The target is dihydroneopterin aldolase from Gammaproteobacteria: MDRMYVSRLPLLSLVGVYLHEKENPQPLYLDLSIKISLAEAADSDDLEDTLDYSGLCHDIQAAAAREHCNLIERRLTDLLEIVLWDSRVEEVTGRLYKPGAVPGAEISVERTLKRSA

The starting design is a 66-residue minibinder: SEEEEEQIEAVRRMLEELLEINSEEEVREFFEDFLEAFEEANPDSPELVEALEEMFEEVLEEYENR

Co-folded model of the target and the binder:
């Protein structure tokens, strides 16, 4: 099955660190692996037959900025649900990175959401 | 403070990365939403909110002059 990838999408997002005034805000980065057929777009060369990855990335960045949440797991899940708004997406796997969440280490979480039958 | 300066610098770097792939208008909207969430979560830090706003305007000025 075909996949579309988005790598290292920067997010201005308030997750977890605002509750501890001594902790620095940190950038978040998102990797996506999106299970979607690319065959129709490859045959037609029609923009309507492919995922609008520019609009998708914008929607994710906008959603990430709107709200605080405590956990990167929650943030990741909410953002992955946006990818599933396109009914052609069968499954999305995302990995959300929070650099510097532990001094000297990079914490990340990975989750897969599948479209229900 | 030094902690506040580190916080401001982290946000500055994120904004600079966002400007590489988004318009100034889009980044302004992201920042305004972020700042609103920050204010709500940190009601006791009005001086840091003001510093973040000042930093954002500096980032945009530098970007426009590049």
């Amino acid at each position: 099955m075909d996949r579309m990838y988005v790598s290292r999408l920067p997010l201005l997002s308030l997750v977890g660190v605002y509750l501890h005034e001594k902790e620095n805000p940190q950038p978040l980065y998102l990797d996506l692996s999106i299970k979607i057929s690319l065959a129709e777009a490859a045959d037609s060369d029609d923009l309507e037959d492919t995922l609008d990855y520019s609009g998708l990335c914008h929607d994710i960045q906008a959603a990430a900025a709107r709200e605080h949440c405590n956990l990167i797991e929650r943030r990741l899940t909410d953002l992955l649900e946006i990818v599933l708004w396109d009914s052609r997406v069968e499954e999305v796997t995302g990995r959300l990175y929070k650099p510097g969440a532990v001094p000297g280490a990079e914490i990340s979480v990975e989750r897969t959401l599948k479209r229900s039958a | 403070s030094e902690e506040e300066e580190e916080q401001i610098e982290a946000v500055r770097r994120m904004l600079e990365e966002l400007l590489e792939i988004n318009s100034e208008e889009e980044v302004r909207e992201f920042f305004e939403d972020f700042l609103e969430a920050f204010e709500e979560a940190n009601p006791d830090s009005p001086e840091l909110v003001e510093a973040l706003e000042e930093m954002f305007e500096e980032v945009l000025e530098e970007y426009e002059n590049r």

The target site has a nonpolar patch (P10, L12, L14, P25, P27, Y29) bordered by polar residues, including H20, N24, H58 and R66. The binder covers it with its first two helices. All structures and outcomes here are computed rather than measured, so read every change in binding as a prediction. Each design is compared with the parent, the best design so far. Swaps are always in the binder, and target residues are marked as such.

Q: Binder Q7, in the first helix, rests against target N24 and P25. What does Q7K do?

A: Predicted affinity increases greatly, and this becomes the parent. K7 lies against target N24 and Q26, and the binder shifts, bringing its E3 onto target H20. No salt bridge appears, so the gain may come from the new seating.

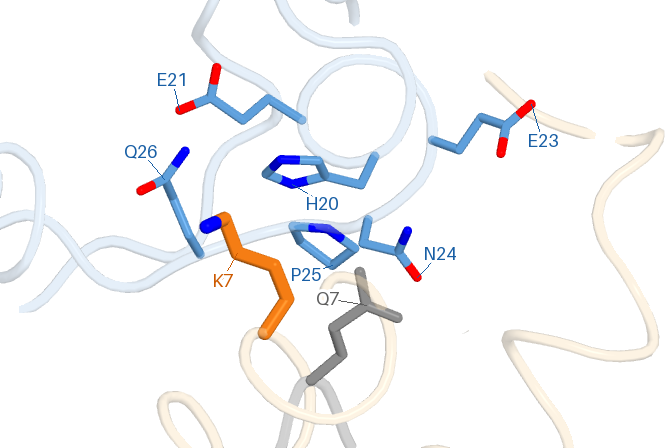
Q7K beside target N24, P25 and Q26, with the old side chain gray, the new one orange and target residues blue. Dashes in these pictures mark polar contacts in a single prediction; the discussion ignores those that don't recur across predictions.

Q: What about E3D, D33L, A37G and N42L together? E3 touches target H20 and A37 touches target A62 and R66, while D33 and N42 hydrogen-bond to target H58 and the R66 backbone, respectively.

A: The design comes out far behind in the prediction. Both leucines find packing partners but cannot make those hydrogen bonds, and G37 hardly reaches the target. Any of these losses could contribute.

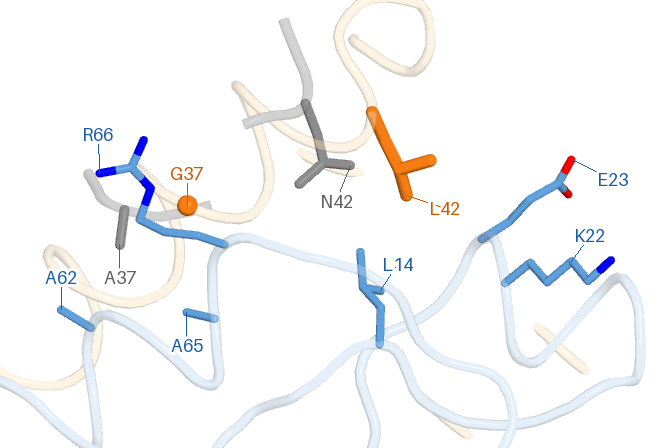
N42L and A37G near target L14, E23, A65 and R66.

Q: How do K7A, L18I, F30Y and L48Y fare? K7 meets target N24 and Q26, L18 meets target P10, F30 covers target P10, L12 and Q61, and L48 grazes target E23 through P25.

A: A much weaker binder is expected. The binder moves, and Y30 sits against target H58, Q61 and A62. Its hydroxyl may suit the nonpolar patch poorly, though that swap is not tested alone.

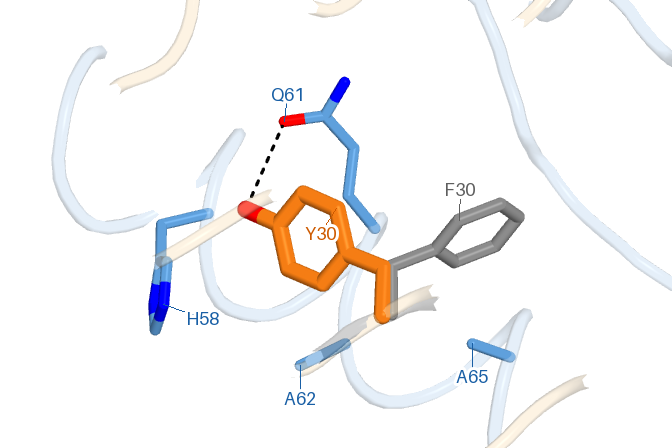
F30Y near target H58, Q61 and A62, with the old binder overlaid on the new pose.

Q: A37, in the second helix, contacts target A62 and R66. What does A37G do alone?

A: It is predicted to be very harmful. The binder shifts, leaving G37 just brushing target L14. Alanine's methyl probably helps seat the helix, which flexible glycine may also destabilize.

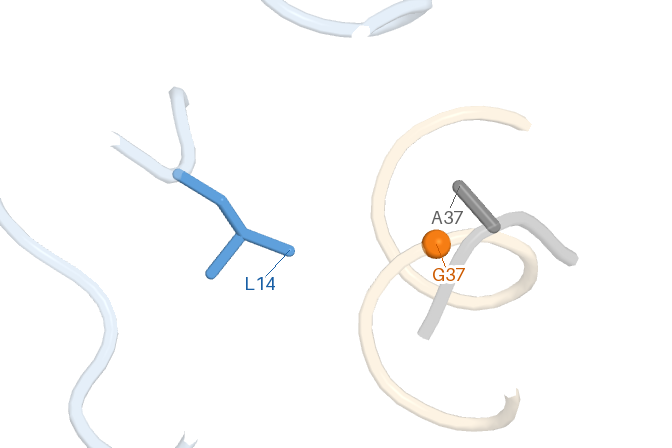
A37G near target L14, with the old binder overlaid on the new pose.

Q: What follows from K7A, A10T, M14F and D33N? K7 touches target N24 and Q26, A10 touches target P27, M14 spans target P10, L12, P27 and Y29, and D33 hydrogen-bonds to target H58.

A: This design comes out ahead in the prediction, and all four swaps pass into the new parent. A7 keeps target N24, T10 and F14 keep their predecessors' partners, and N33 adds a hydrogen bond to the target H58 backbone. That bond or the ring's fit against the prolines may help, but neither is isolated.

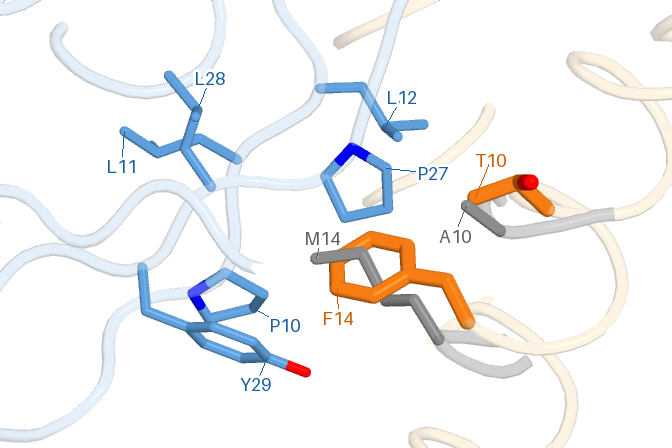
M14F and A10T beside target P10, L12, P27 and Y29.

Q: How about E3T, E17W, F34L and A41E? E3 meets target H20, E17 skims target Y29, F34 covers target L12, P25 and A65, and A41 meets target R66.

A: Binding is far less likely, by the model. No reliable placement emerges, so contacts cannot explain the result. Shrinking the central F34 is one possible cause.

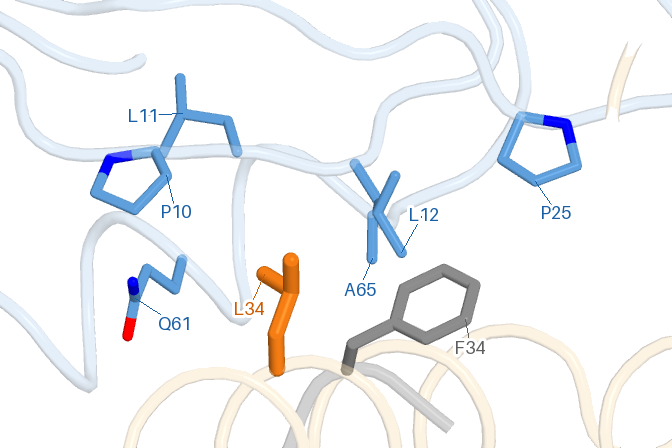
F34L near target L12, P25 and A65.

Q: A41 leans on target R66 from the end of the second helix. What does A41G change?

A: The swap is predicted to be harmless, and the parent stays. Packing against target R66 fades, but binder E40 forms a salt bridge with it, perhaps compensating.

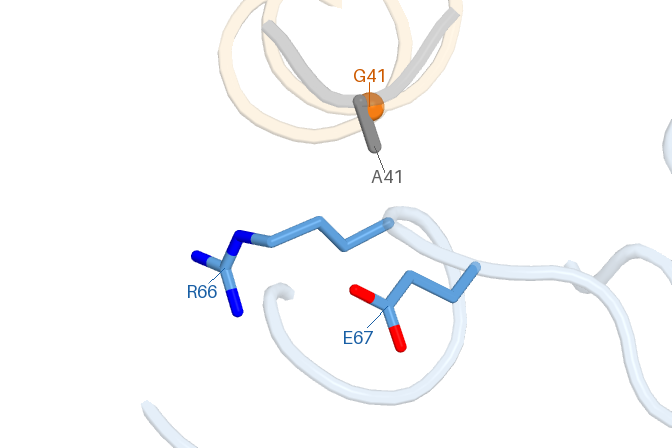
A41G beside target R66 and E67.

Q: What happens with E3Q, L52F, E53K and R66Q? E3 touches target H20, L52 grazes target P25, and binder E53 and R66 have no lasting target contact.

A: Predicted affinity decreases sharply. Q3 makes a backbone hydrogen bond with target N24 and F52 settles on target P25, but binder N42 loses its bond to the target R66 backbone. That loss may matter, as may changes within the binder.

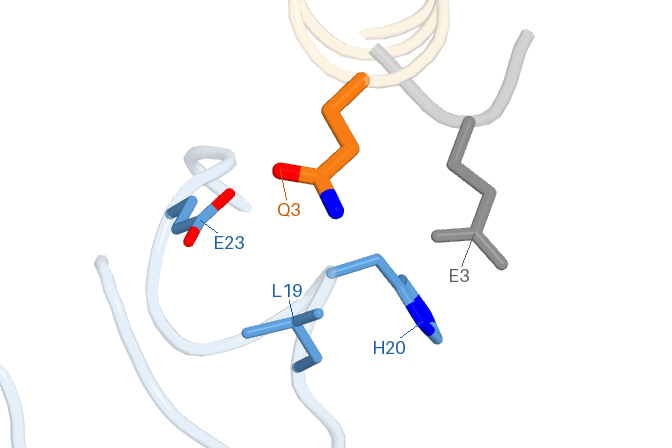
E3Q near target L19, H20 and E23.

Q: And N33Y, A41G, N42L and L52F? N33 hydrogen-bonds to target H58, A41 and N42 engage target R66, and L52 skims target P25.

A: This is expected to be a much weaker binder. Y33 still touches target H58, and L42 reaches target L14 and E23, but both positions lose their hydrogen bonds. Added nonpolar contact seems a poor substitute along this polar edge.

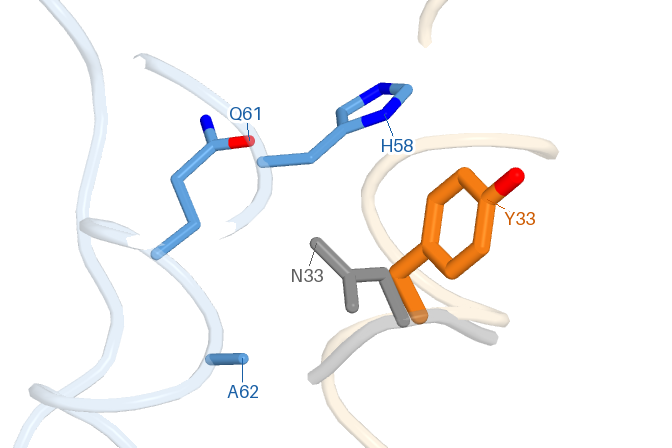
N33Y beside target H58, Q61 and A62.

Q: E4 only brushes target N24. What does E4M do?

A: Predicted affinity is about unchanged, so the parent stays. Methionine makes the same glancing contact, suggesting that this position contributes little.

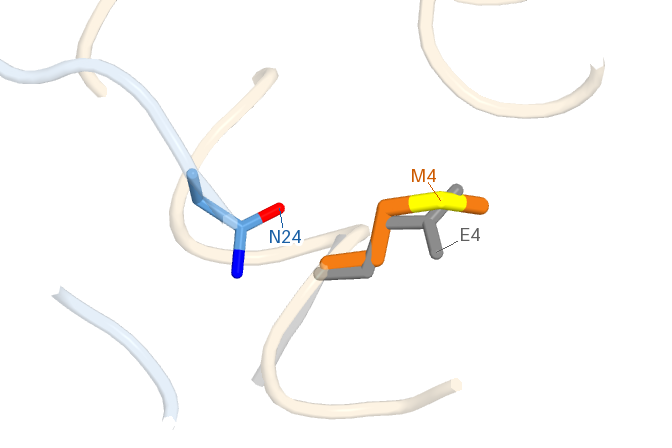
E4M near target N24.

Q: What comes of A37G, F38M, E40M and L48H? A37 meets target A62 and R66, F38 covers target L14 and P25, E40 has no steady partner, and L48 grazes target E23 through P25.

A: The set is predicted to be very harmful. No dependable arrangement is found to inspect. A37G is a suspect from its earlier solo result, and losing the F38 ring may add to the cost.

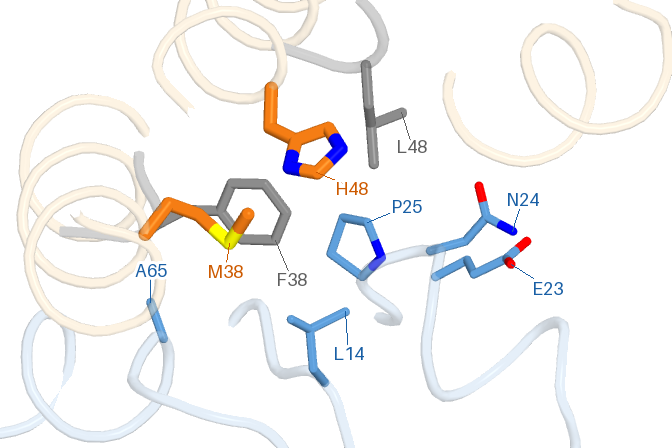
F38M and L48H near target L14, E23, N24 and P25.

Q: L18 rests on target P10. How does L18M fare?

A: It comes out level in the prediction and is not carried forward. M18 keeps the contact, so either nonpolar side chain appears adequate.

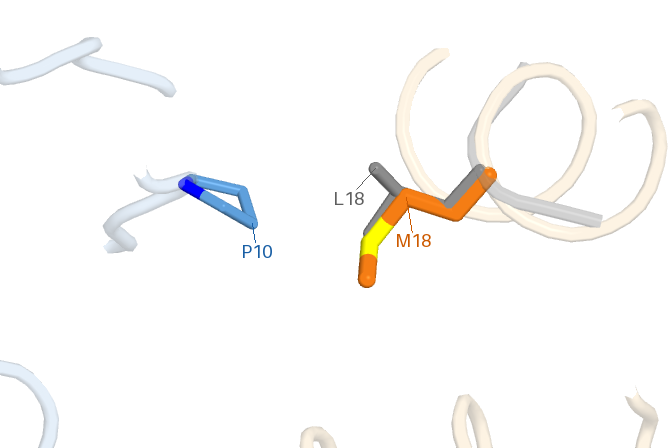
L18M beside target P10.

Q: What about E4Q, F14L, F30I and L48Y? E4 and L48 lightly touch the target's N24 region, F14 spans target P10, L12, P27 and Y29, and F30 covers target P10 through L12 and Q61.

A: Predicted affinity decreases. Binder L14 loses target Y29, I30 loses target P10 and L11, and the shifted binder gives up its hydrogen bonds to target H58. The smaller side chains plausibly fill the patch less well.

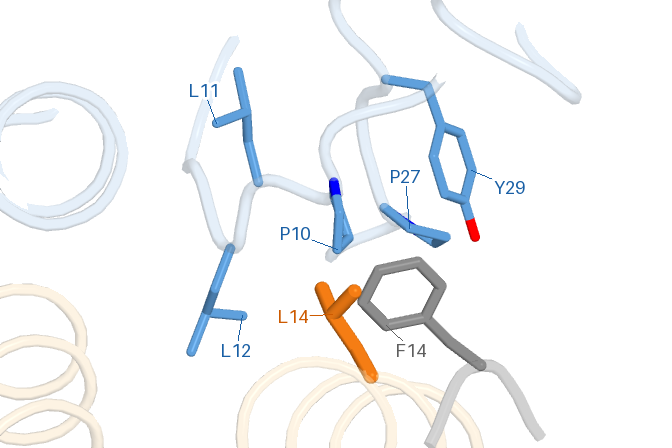
F14L near target P10, L12, P27 and Y29.

Q: A7 sits against target N24. What does A7W do?

A: It makes binding less likely, by the model. W7 adds packing and a hydrogen bond to the backbone at target P25, but binder E3 leaves target H20. The bulky ring may disturb how this end of the helix sits.

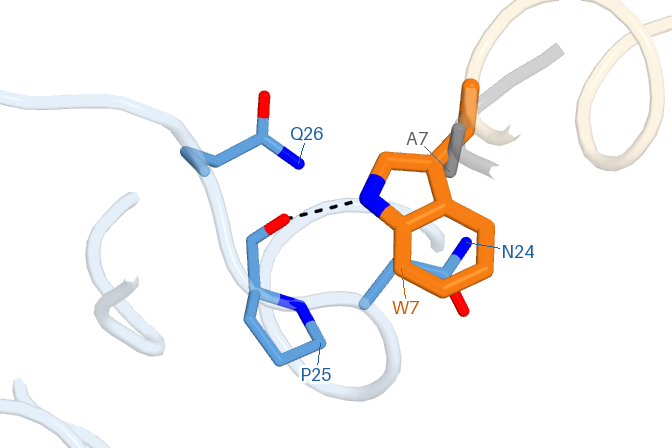
A7W beside target N24, P25 and Q26.

Q: From the same contact with target N24, what does A7S do?

A: This swap is predicted to be harmless, and the parent keeps alanine. Serine preserves the contact, probably because it is similarly small.

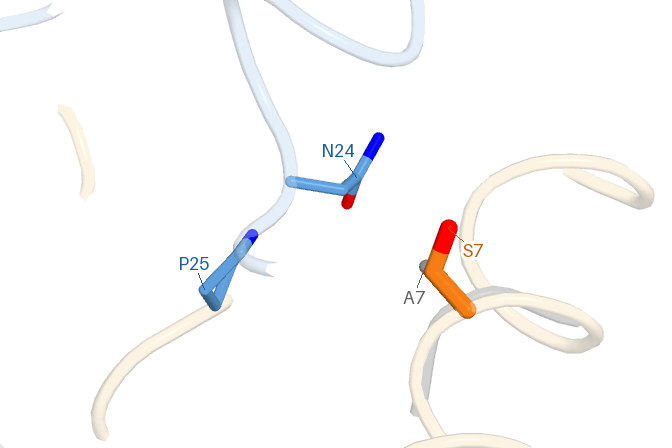
A7S beside target N24 and P25.

Q: How do E4D, A37G, F38Y and E54D fare? E4 skims target N24, A37 meets target A62 and R66, F38 covers target L14 and P25, and E54 has no stable target contact.

A: The design comes out behind in the prediction. Y38 keeps the same partners, but G37 makes only faint contact and N33 trades its hydrogen bonds with target H58 for one with target Q61. Glycine may again loosen the helix's fit.

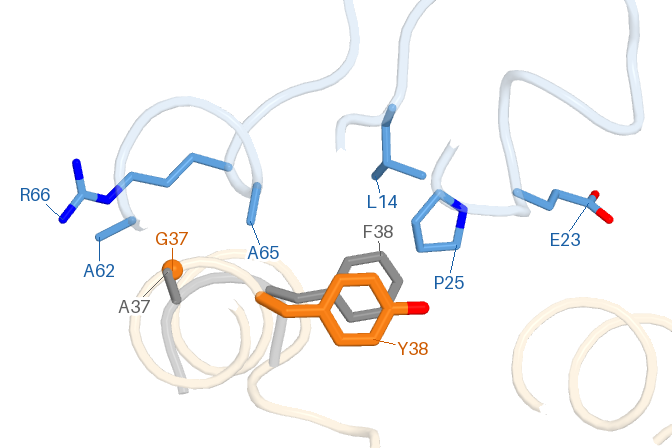
F38Y and A37G near target L14, P25, A62 and R66.

Q: What follows from F14W, E17K, A41H and N42E? F14 spans target P10, L12, P27 and Y29, E17 grazes target Y29, and A41 and N42 engage target R66.

A: The design is far less likely to bind, by the model. With no trustworthy complex to examine, crowding by the larger side chains is only a guess.

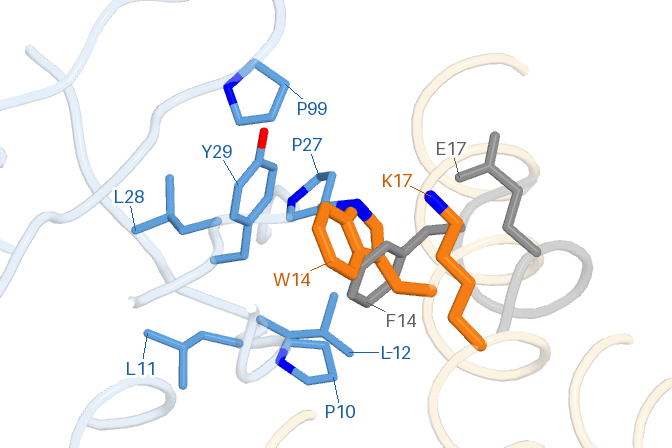
F14W and E17K near target P10, L12, P27 and Y29.

The best design overall carries Q7A, A10T, M14F and D33N relative to the start, and is expected to be a much stronger binder: SEEEEEAIETVRRFLEELLEINSEEEVREFFENFLEAFEEANPDSPELVEALEEMFEEVLEEYENR

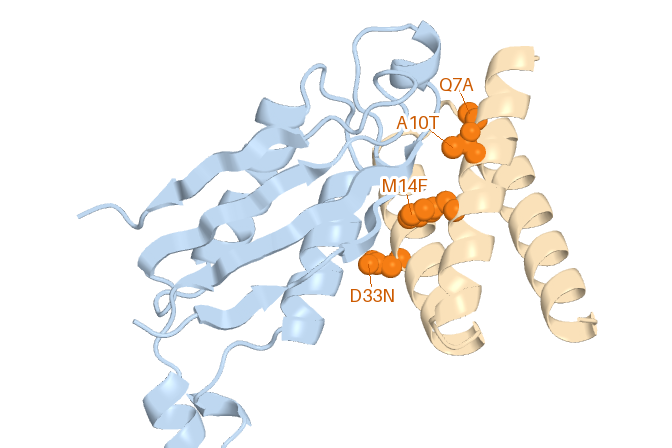
The final complex, with the target pale blue, the binder pale orange and side chains that differ from the start as orange spheres.

The predictions favor a nonpolar core of binder F14, F30, F34 and F38 over the target patch around L12, with leucine or methionine at 18 against target P10. Designs that replace those rings fall behind, though always with other swaps present. At the polar edge, they favor hydrogen bonds from binder N33 to target H58 and from binder N42 to the target R66 backbone, also on evidence from combined swaps.

Single swaps support alanine over glycine at binder position 37, whereas 41 tolerates glycine. At position 7, lysine is favored over the starting glutamine, and in the best design alanine or serine is favored over tryptophan. The predictions argue against glycine at 37, tryptophan at 7, and trading the edge hydrogen bonds for extra nonpolar contact.